Client: The site includes a phenylalanine set among leucines and methionines on a helical surface. Which protein offers it?

Consultant: A phasin domain-containing protein from Ahrensia, possibly just one domain of it. All structures and binding changes here come from computer prediction, with nothing measured at the bench.

Client: The target sequence is: MAAKKDTFEFPEGVDPAQYLEKLKAMANDGLSKAKENYEQAQIVFEEAKKEAEANLSTAQGHSSKISLATIDAMRSNTEATLTHMEKLSGVKSISEFMELQTSFLSSQTQMAMDNAKSMQALYQDAVNDAGAPAKKAAEKAMGAFKPK

The starting minibinder, 94 residues long, is: LFLYKFNNLVVTVAYAYFFKKMFLKFSKEERKELIKAYKKTLKKHKKELKDFEDELDDDDDDGGNKIAKQFVKVQLDQLSFYEDMLDALEELEN

The two are predicted to dock like this:
Amino acid sequence: MAAKKDTFEFPEGVDPAQYLEKLKAMANDGLSKAKENYEQAQIVFEEAKKEAEANLSTAQGHSSKISLATIDAMRSNTEATLTHMEKLSGVKSISEFMELQTSFLSSQTQMAMDNAKSMQALYQDAVNDAGAPAKKAAEKAMGAFKPK
Amino acid sequence: LFLYKFNNLVVTVAYAYFFKKMFLKFSKEERKELIKAYKKTLKKHKKELKDFEDELDDDDDDGGNKIAKQFVKVQLDQLSFYEDMLDALEELEN
Repeated sequence: MAAKKDTFEFPEGVDPAQYLEKLKAMANDGLSKAKENYEQAQIVFEEAKKEAEANLSTAQGHSSKISLATIDAMRSNTEATLTHMEKLSGVKSISEFMELQTSFLSSQTQMAMDNAKSMQALYQDAVNDAGAPAKKAAEKAMGAFKPK
Repeated sequence: LFLYKFNNLVVTVAYAYFFKKMFLKFSKEERKELIKAYKKTLKKHKKELKDFEDELDDDDDDGGNKIAKQFVKVQLDQLSFYEDMLDALEELEN
């Protein structure tokens, strides 16, 4: 993704306090837009979850479990990030900013590893419970994307 | 898994927008120190994720590891996006 050309620079002769007020206004506007994106994302997540549940034949319960777990992981990631962004909008010092950033990255890393473990366990359950048909259904639910 | 990757991309872009706005609140020297510290933290977590991914290769010979690796890859891509963002911001500081 190419960088935007929205670099902020202090014009000569401008009071830093006035710039701080403008930065606060810009952050509040961005937070409002992020909340709108979250609301739209929630609608999509609920529709996908409802569709997965409706399309579930109970004979393919493992495929549905994997799909629902994926949707829940998407929801949790979105909520955690938006909560973090709200905390950032209230930050008043660089120490506070760095602490929040460090905590957020640590949490996101752990969440990613936990989600990976959960998906691996759900796949293993499918293999153990129903053999090849459940294995194929679980693999189909996870899609075709592979690490490069 | 496409929806998970798409969701991660949307969240990443929104976060980068907010990061840039908040980042500009600080002095030039504070911004330089923040970039350095943030890059260090990103490297730490990328290594942690890569070590986790390598352990999956050692312990599994079936599709379960492939699924787990896909989730790890999405997170690694997000961290790389943040590194690219910091590189771009660093260029603007120079």

How do they meet?

Consultant: That phenylalanine is target F97, modelled against binder F19, M22, F26 and L34. The binder's first helix follows the target from A73 to Q101, its second from I94 to K117, and its third reaches Y123.

Client: Is complex formation favoured or disfavoured by V11T/L92Y in the binder?

Consultant: Neither, by prediction, so the start remains the incumbent, our best design so far. Threonine keeps valine's branched shape against target T78 and T81, while its hydroxyl adds a hydrogen bond to N77. Binder Y92 finds no lasting partner.

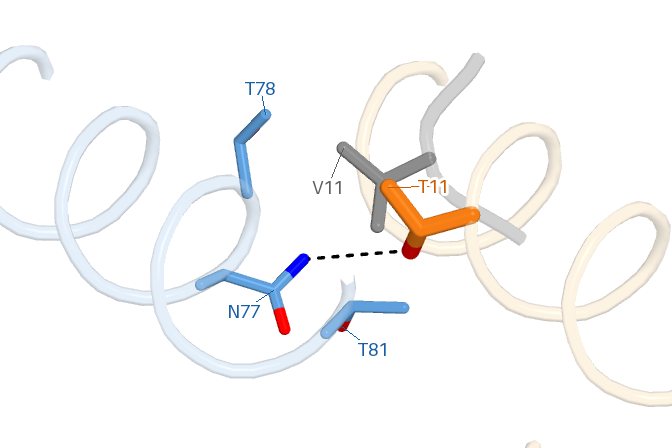
V11T beside target N77, T78 and T81, with the old side chain gray, the new one orange and target residues blue. These views use one predicted model apiece and draw its polar contacts as dashes; some don't hold up in repeat predictions, and the text doesn't count them.

Client: Does L34F/L42W/H45I outperform the incumbent?

Consultant: No, it is predicted to underperform. Binder F34 adds target Q101 to its contacts and W42 stays on L105, but I45 loses S106 and cannot hydrogen-bond to T109. Binder T41 also leaves target L105, so the larger rings may disturb the second helix's fit.

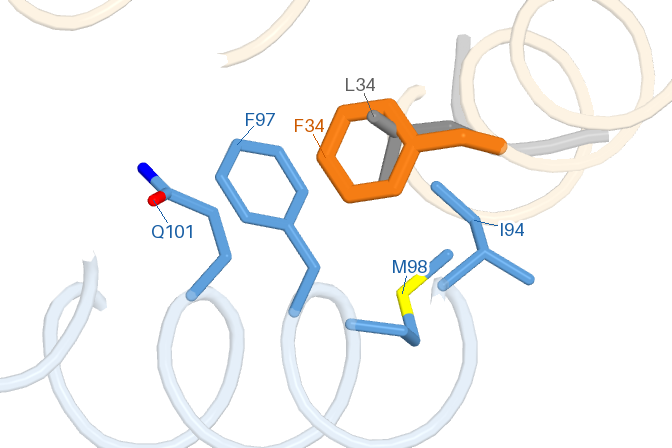
L34F with target I94, F97, M98 and Q101.

Client: Does V11N/L24K sacrifice binding strength?

Consultant: No, predicted strength is preserved, and the incumbent stays. The amide of binder N11 hydrogen-bonds to target T78, while binder N7 loses its bond to the backbone of target M74, perhaps an even trade. Binder K24 only grazes the target.

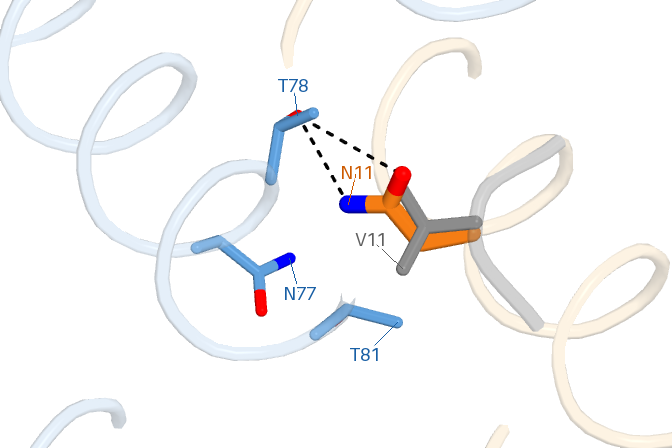
V11N near target N77, T78 and T81.

Client: Is the interaction likely to be reinforced by Y4F/L79F?

Consultant: Yes, it is modelled as reinforced, and this becomes the incumbent. Binder position 4 stays on target A73 and M74 without its hydroxyl. Binder L79 only brushed target L105, whereas F79 rests against both L105 and Q108. The larger ring plausibly fills spare room, though neither change is tried alone.

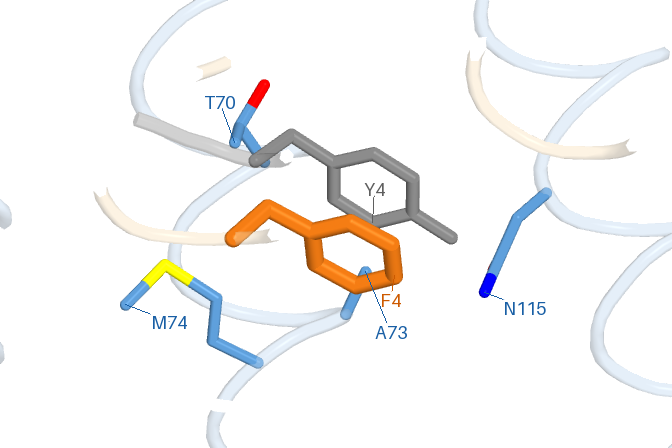
Y4F among target T70, A73, M74 and N115.

Client: Would Y17H/F18I/F19L/L24I strengthen the grip?

Consultant: No, predicted binding stays roughly where it was, and the changes are dropped. The binder settles differently. Its H17 meets target M85 and hydrogen-bonds to S89, in the area F18 used to cover. Binder I18 moves to target Q101, and L19 leaves F97 and Q101 for L23. New contacts seem to offset the lost ones.

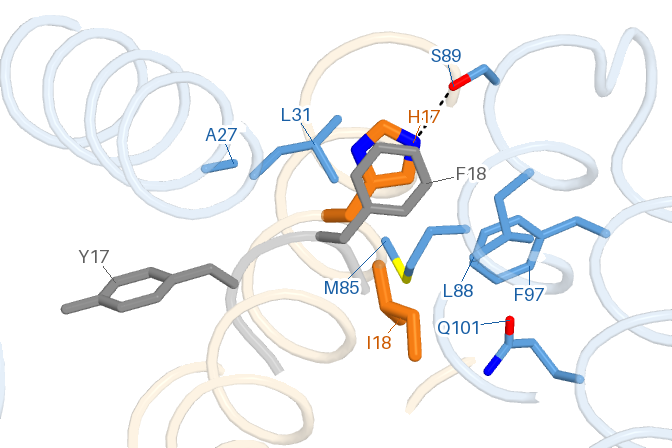
F18I and Y17H with target M85, L88, S89, F97 and Q101.

Client: Does V11F/F26L/F52K/D59Y give the target a stronger partner?

Consultant: No, a weaker one in the prediction. The binder moves, and its F11 gains target L82. However, binder L26 keeps only target I94, losing S93 and F97, and K52 scarcely reaches the M113 that phenylalanine covered. Binder Y59 is disengaged. Lost aromatic cover or extra bulk at position 11 could be responsible.

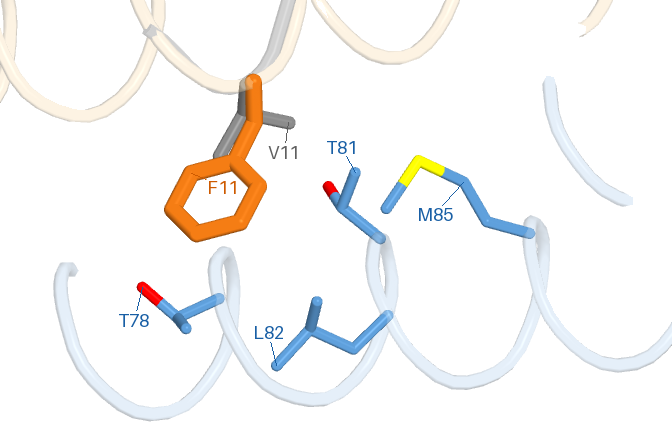
V11F by target T78, T81, L82 and M85, with the old binder overlaid on the new pose.

Client: Is complex formation favoured by F4Y/E48I/F52Y/F71M?

Consultant: It is predicted to be unaffected, so the incumbent holds. Despite some repositioning, binder Y4, I48 and M71 keep their predecessors' partners, while Y52 loses target A116. Methionine seems an adequate nonpolar substitute against target N115, A116 and M119. Restoring Y4 without an overall cost also hints that F79 drove the earlier gain.

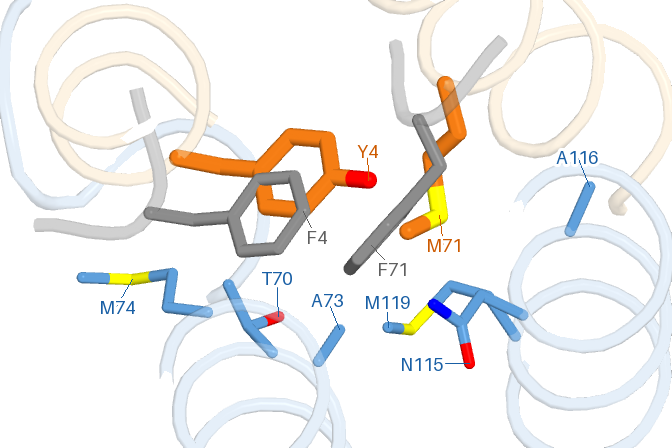
F71M and F4Y with target A73, M74, N115, A116 and M119.

Client: Does L3V/Y15V/F19L/L49F beat the incumbent?

Consultant: No, it is predicted to fall far short. The model cannot place this binder reliably, so there are no new contacts to explain the drop. Three side chains shrink where they met target M74, M85 and F97, and one grows against T109. F19L already appeared in a neutral design, which casts more suspicion on the others.

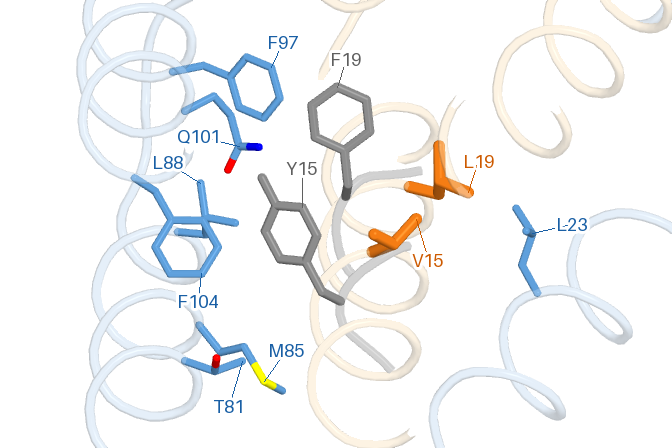
Y15V and F19L near target M85, F97, Q101 and F104.

Client: Does E30R/L49V/F52L sacrifice strength?

Consultant: Yes, a great deal of predicted strength. Binder R30 still meets target I94 and V49 still meets T109, but L52 keeps only M113. The binder is displaced, and its H45 and E48 both lose target T109. Valine is shorter than leucine and less suited to helices, so it may unsettle this stretch, although the three changes cannot be separated.

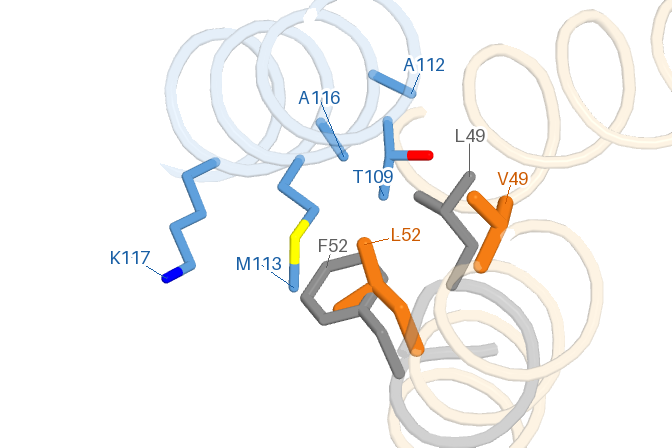
F52L and L49V facing target T109, M113, A116 and K117.

Client: Is L1M/K25L/A37Q/L76I likely to reinforce the interaction?

Consultant: Yes, the prediction improves, making this the incumbent. Binder K25 had no stable partner, whereas L25 nestles against target L20 and L23. Binder Q37 reaches target M98, which alanine only skimmed. Binder M1 makes glancing contact and I76 nothing persistent. Added nonpolar contact may explain the gain, which comes even though binder H45 loses its hydrogen bond to target T109.

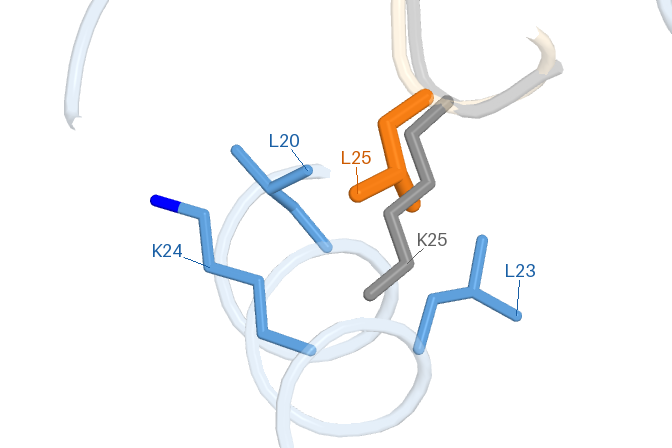
K25L beside target L20, L23 and K24, with the old binder overlaid on the new pose.

Client: Would N7M/R31Q/Q75V tighten the grip?

Consultant: No, the modelled grip weakens. Binder M7 stays on target M74 but cannot replace asparagine's hydrogen bond to T78. Binder V75 keeps target A112 and loses Q108, while Q31 is out of reach. Removing an amide beside a threonine hydroxyl is a plausible cost, despite hydrogen bonds gained elsewhere.

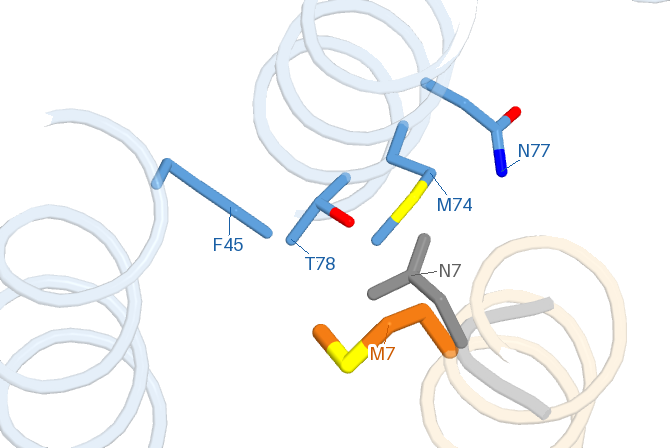
N7M with target F45, M74, N77 and T78.

Client: Does D61S/Q75N make a stronger partner?

Consultant: An equivalent one, by prediction, and it is not kept. Binder position 61 stays clear of the target, and the shorter N75 holds target A112 but loses Q108. That contact looks dispensable, which points further toward N7M in the previous design.

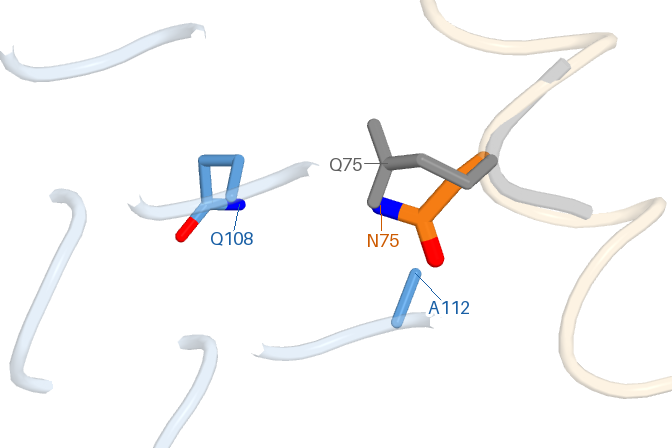
Q75N next to target Q108 and A112.

Client: Is the complex favoured or disfavoured by H45N/F52A/D62S?

Consultant: Neither in the model, so the incumbent stands. Binder N45 keeps target L105 and hydrogen-bonds to T109, and S62 is disengaged. Binder A52 gives up nearly all the ring's contact with target M113, A116 and K117, although binder L49 now reaches M113. Losing F52 is therefore unlikely to explain the earlier declines by itself.

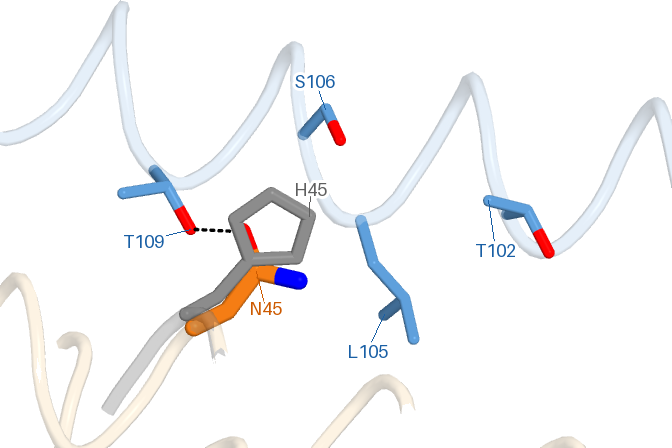
H45N with target T102, L105, S106 and T109.

Client: Does F4Y/F52Y/I67D outperform the incumbent?

Consultant: No, predicted performance is on par, and nothing carries forward. Binder Y4 keeps target A73 and M74, and Y52 keeps M113 and K117. Binder D67 loses target M142 but still touches M119. The charge may be tolerated because it lies toward the edge of the interface.

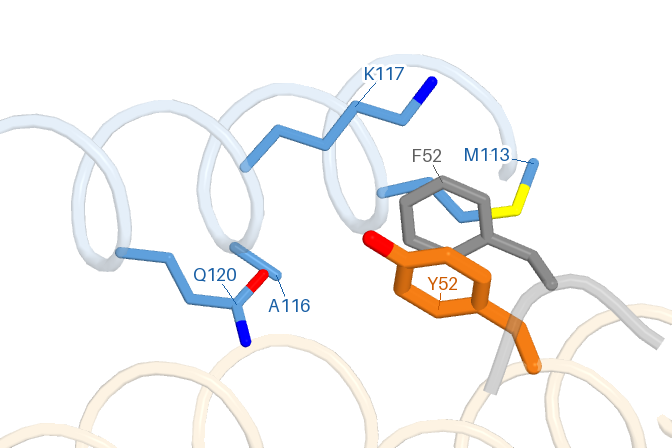
F52Y against target M113, A116, K117 and Q120.

Client: Does F26D/Q78K sacrifice strength?

Consultant: Yes, predicted strength drops. Binder F26 covered target I94 and F97, and aspartate, short and charged, abandons that greasy patch. Binder K78 gains a hydrogen bond to target N77, but the binder is reoriented and its first helix loses contacts at A73, M74 and T78. With the F26L design, this suggests the ring helps anchor the complex.

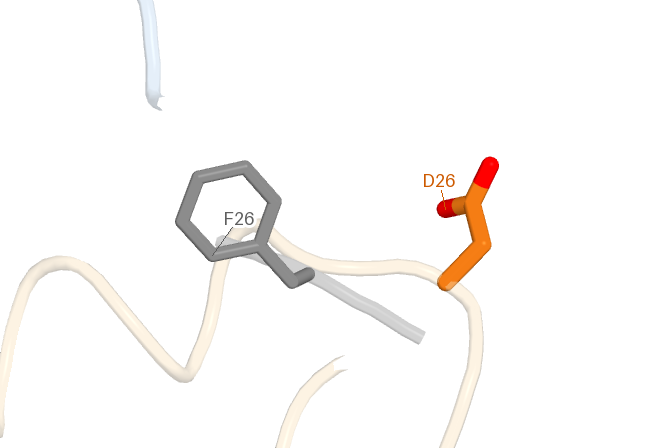
F26D, with the old binder overlaid on the new pose and no target residue close enough to draw.

Client: Is the interaction likely to be reinforced by V11N/Y15A/L34I?

Consultant: Yes, it is predicted to strengthen, and this becomes the incumbent. Binder N11 hydrogen-bonds to target T78, and I34 adds M98 to I94 and F97. Binder A15 gives up tyrosine's hydrogen bond to target Q101 and retains only light contact. Removing that bulk may let the helices seat better, since binder M22 gains target L88 and H45 regains its bond to T109. V11N was earlier part of a neutral design, so it may not suffice.

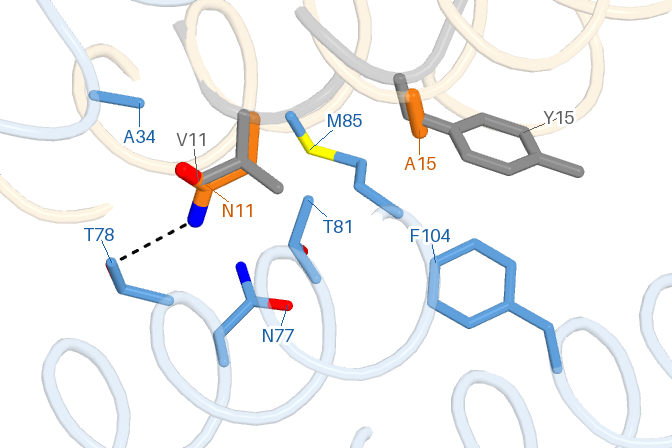
Y15A and V11N by target T78, T81, M85 and F104, with the old binder overlaid on the new pose.

Client: Would F4K/F52L/F71D/L89Y strengthen the grip?

Consultant: No, it is expected to loosen. Binder K4 loses target A73, L52 keeps only M113, and D71 all but lets go of N115, A116 and M119. Binder Y89 stays away from the target. Charges replacing rings on largely nonpolar surfaces are the likeliest cause.

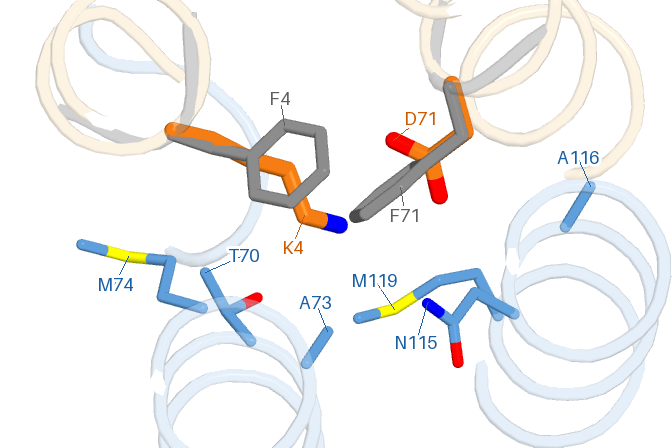
F71D and F4K with target A73, M74, N115, A116 and M119.

Client: Does F6I/N11A/N94A give the target a stronger partner?

Consultant: No, the prediction is equivalent, so the incumbent remains. Binder positions 6 and 94 are uninvolved. Binder A11 keeps target T81 but loses T78 and its hydrogen bond, while binder N7 gains one to target N77. The amide at position 11 appears optional.

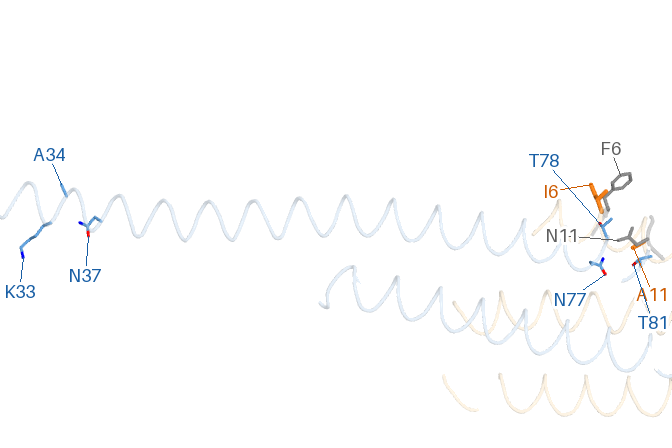
N11A and F6I near target N37, N77, T78 and T81.

Client: Which design is best overall?

Consultant: The one combining Y4F/L79F, L1M/K25L/A37Q/L76I and V11N/Y15A/L34I. It is predicted to bind far better than the start, with a confidently modelled interface.

Its sequence is: MFLFKFNNLVNTVAAAYFFKKMFLLFSKEERKEIIKQYKKTLKKHKKELKDFEDELDDDDDDGGNKIAKQFVKVQIDQFSFYEDMLDALEELEN

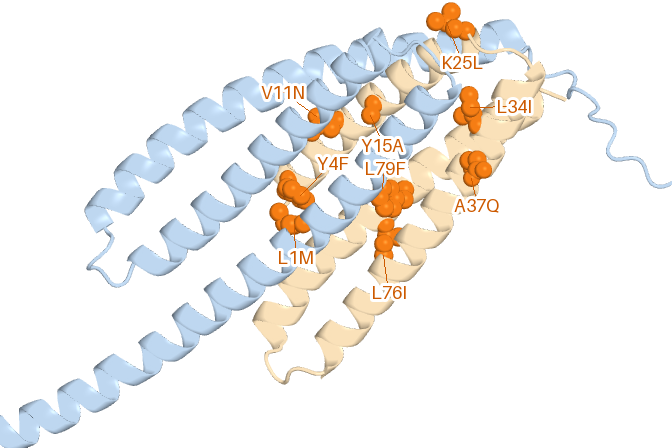
The whole final complex, with the target pale blue, the binder pale orange and side chains that differ from the start as orange spheres.

Client: What does this target want from a binder?

Consultant: The predictions favour broad nonpolar cover with a few polar partners, though every lesson comes from grouped changes. Target I94, F97 and M98 suit a ring at binder 26 and a hydrophobic residue at 34, with Q37 alongside. Target L105 suits a cluster of binder Y38, L42, F79 and Y82. Target A73 and M74 take either aromatic tried at binder 4, while A116 and M119 take phenylalanine or methionine at 71.

Target T78 appears to prefer an amide at binder 7, and T109 accepts histidine or asparagine at 45. Binder 11 tolerates various small side chains, 15 can be alanine, and 52 is more forgiving than its contacts suggest. The predictions argue against charges at binder 4, 26 and 71, against bulk at 11, and against replacing L49, which changes in both designs with the steepest declines.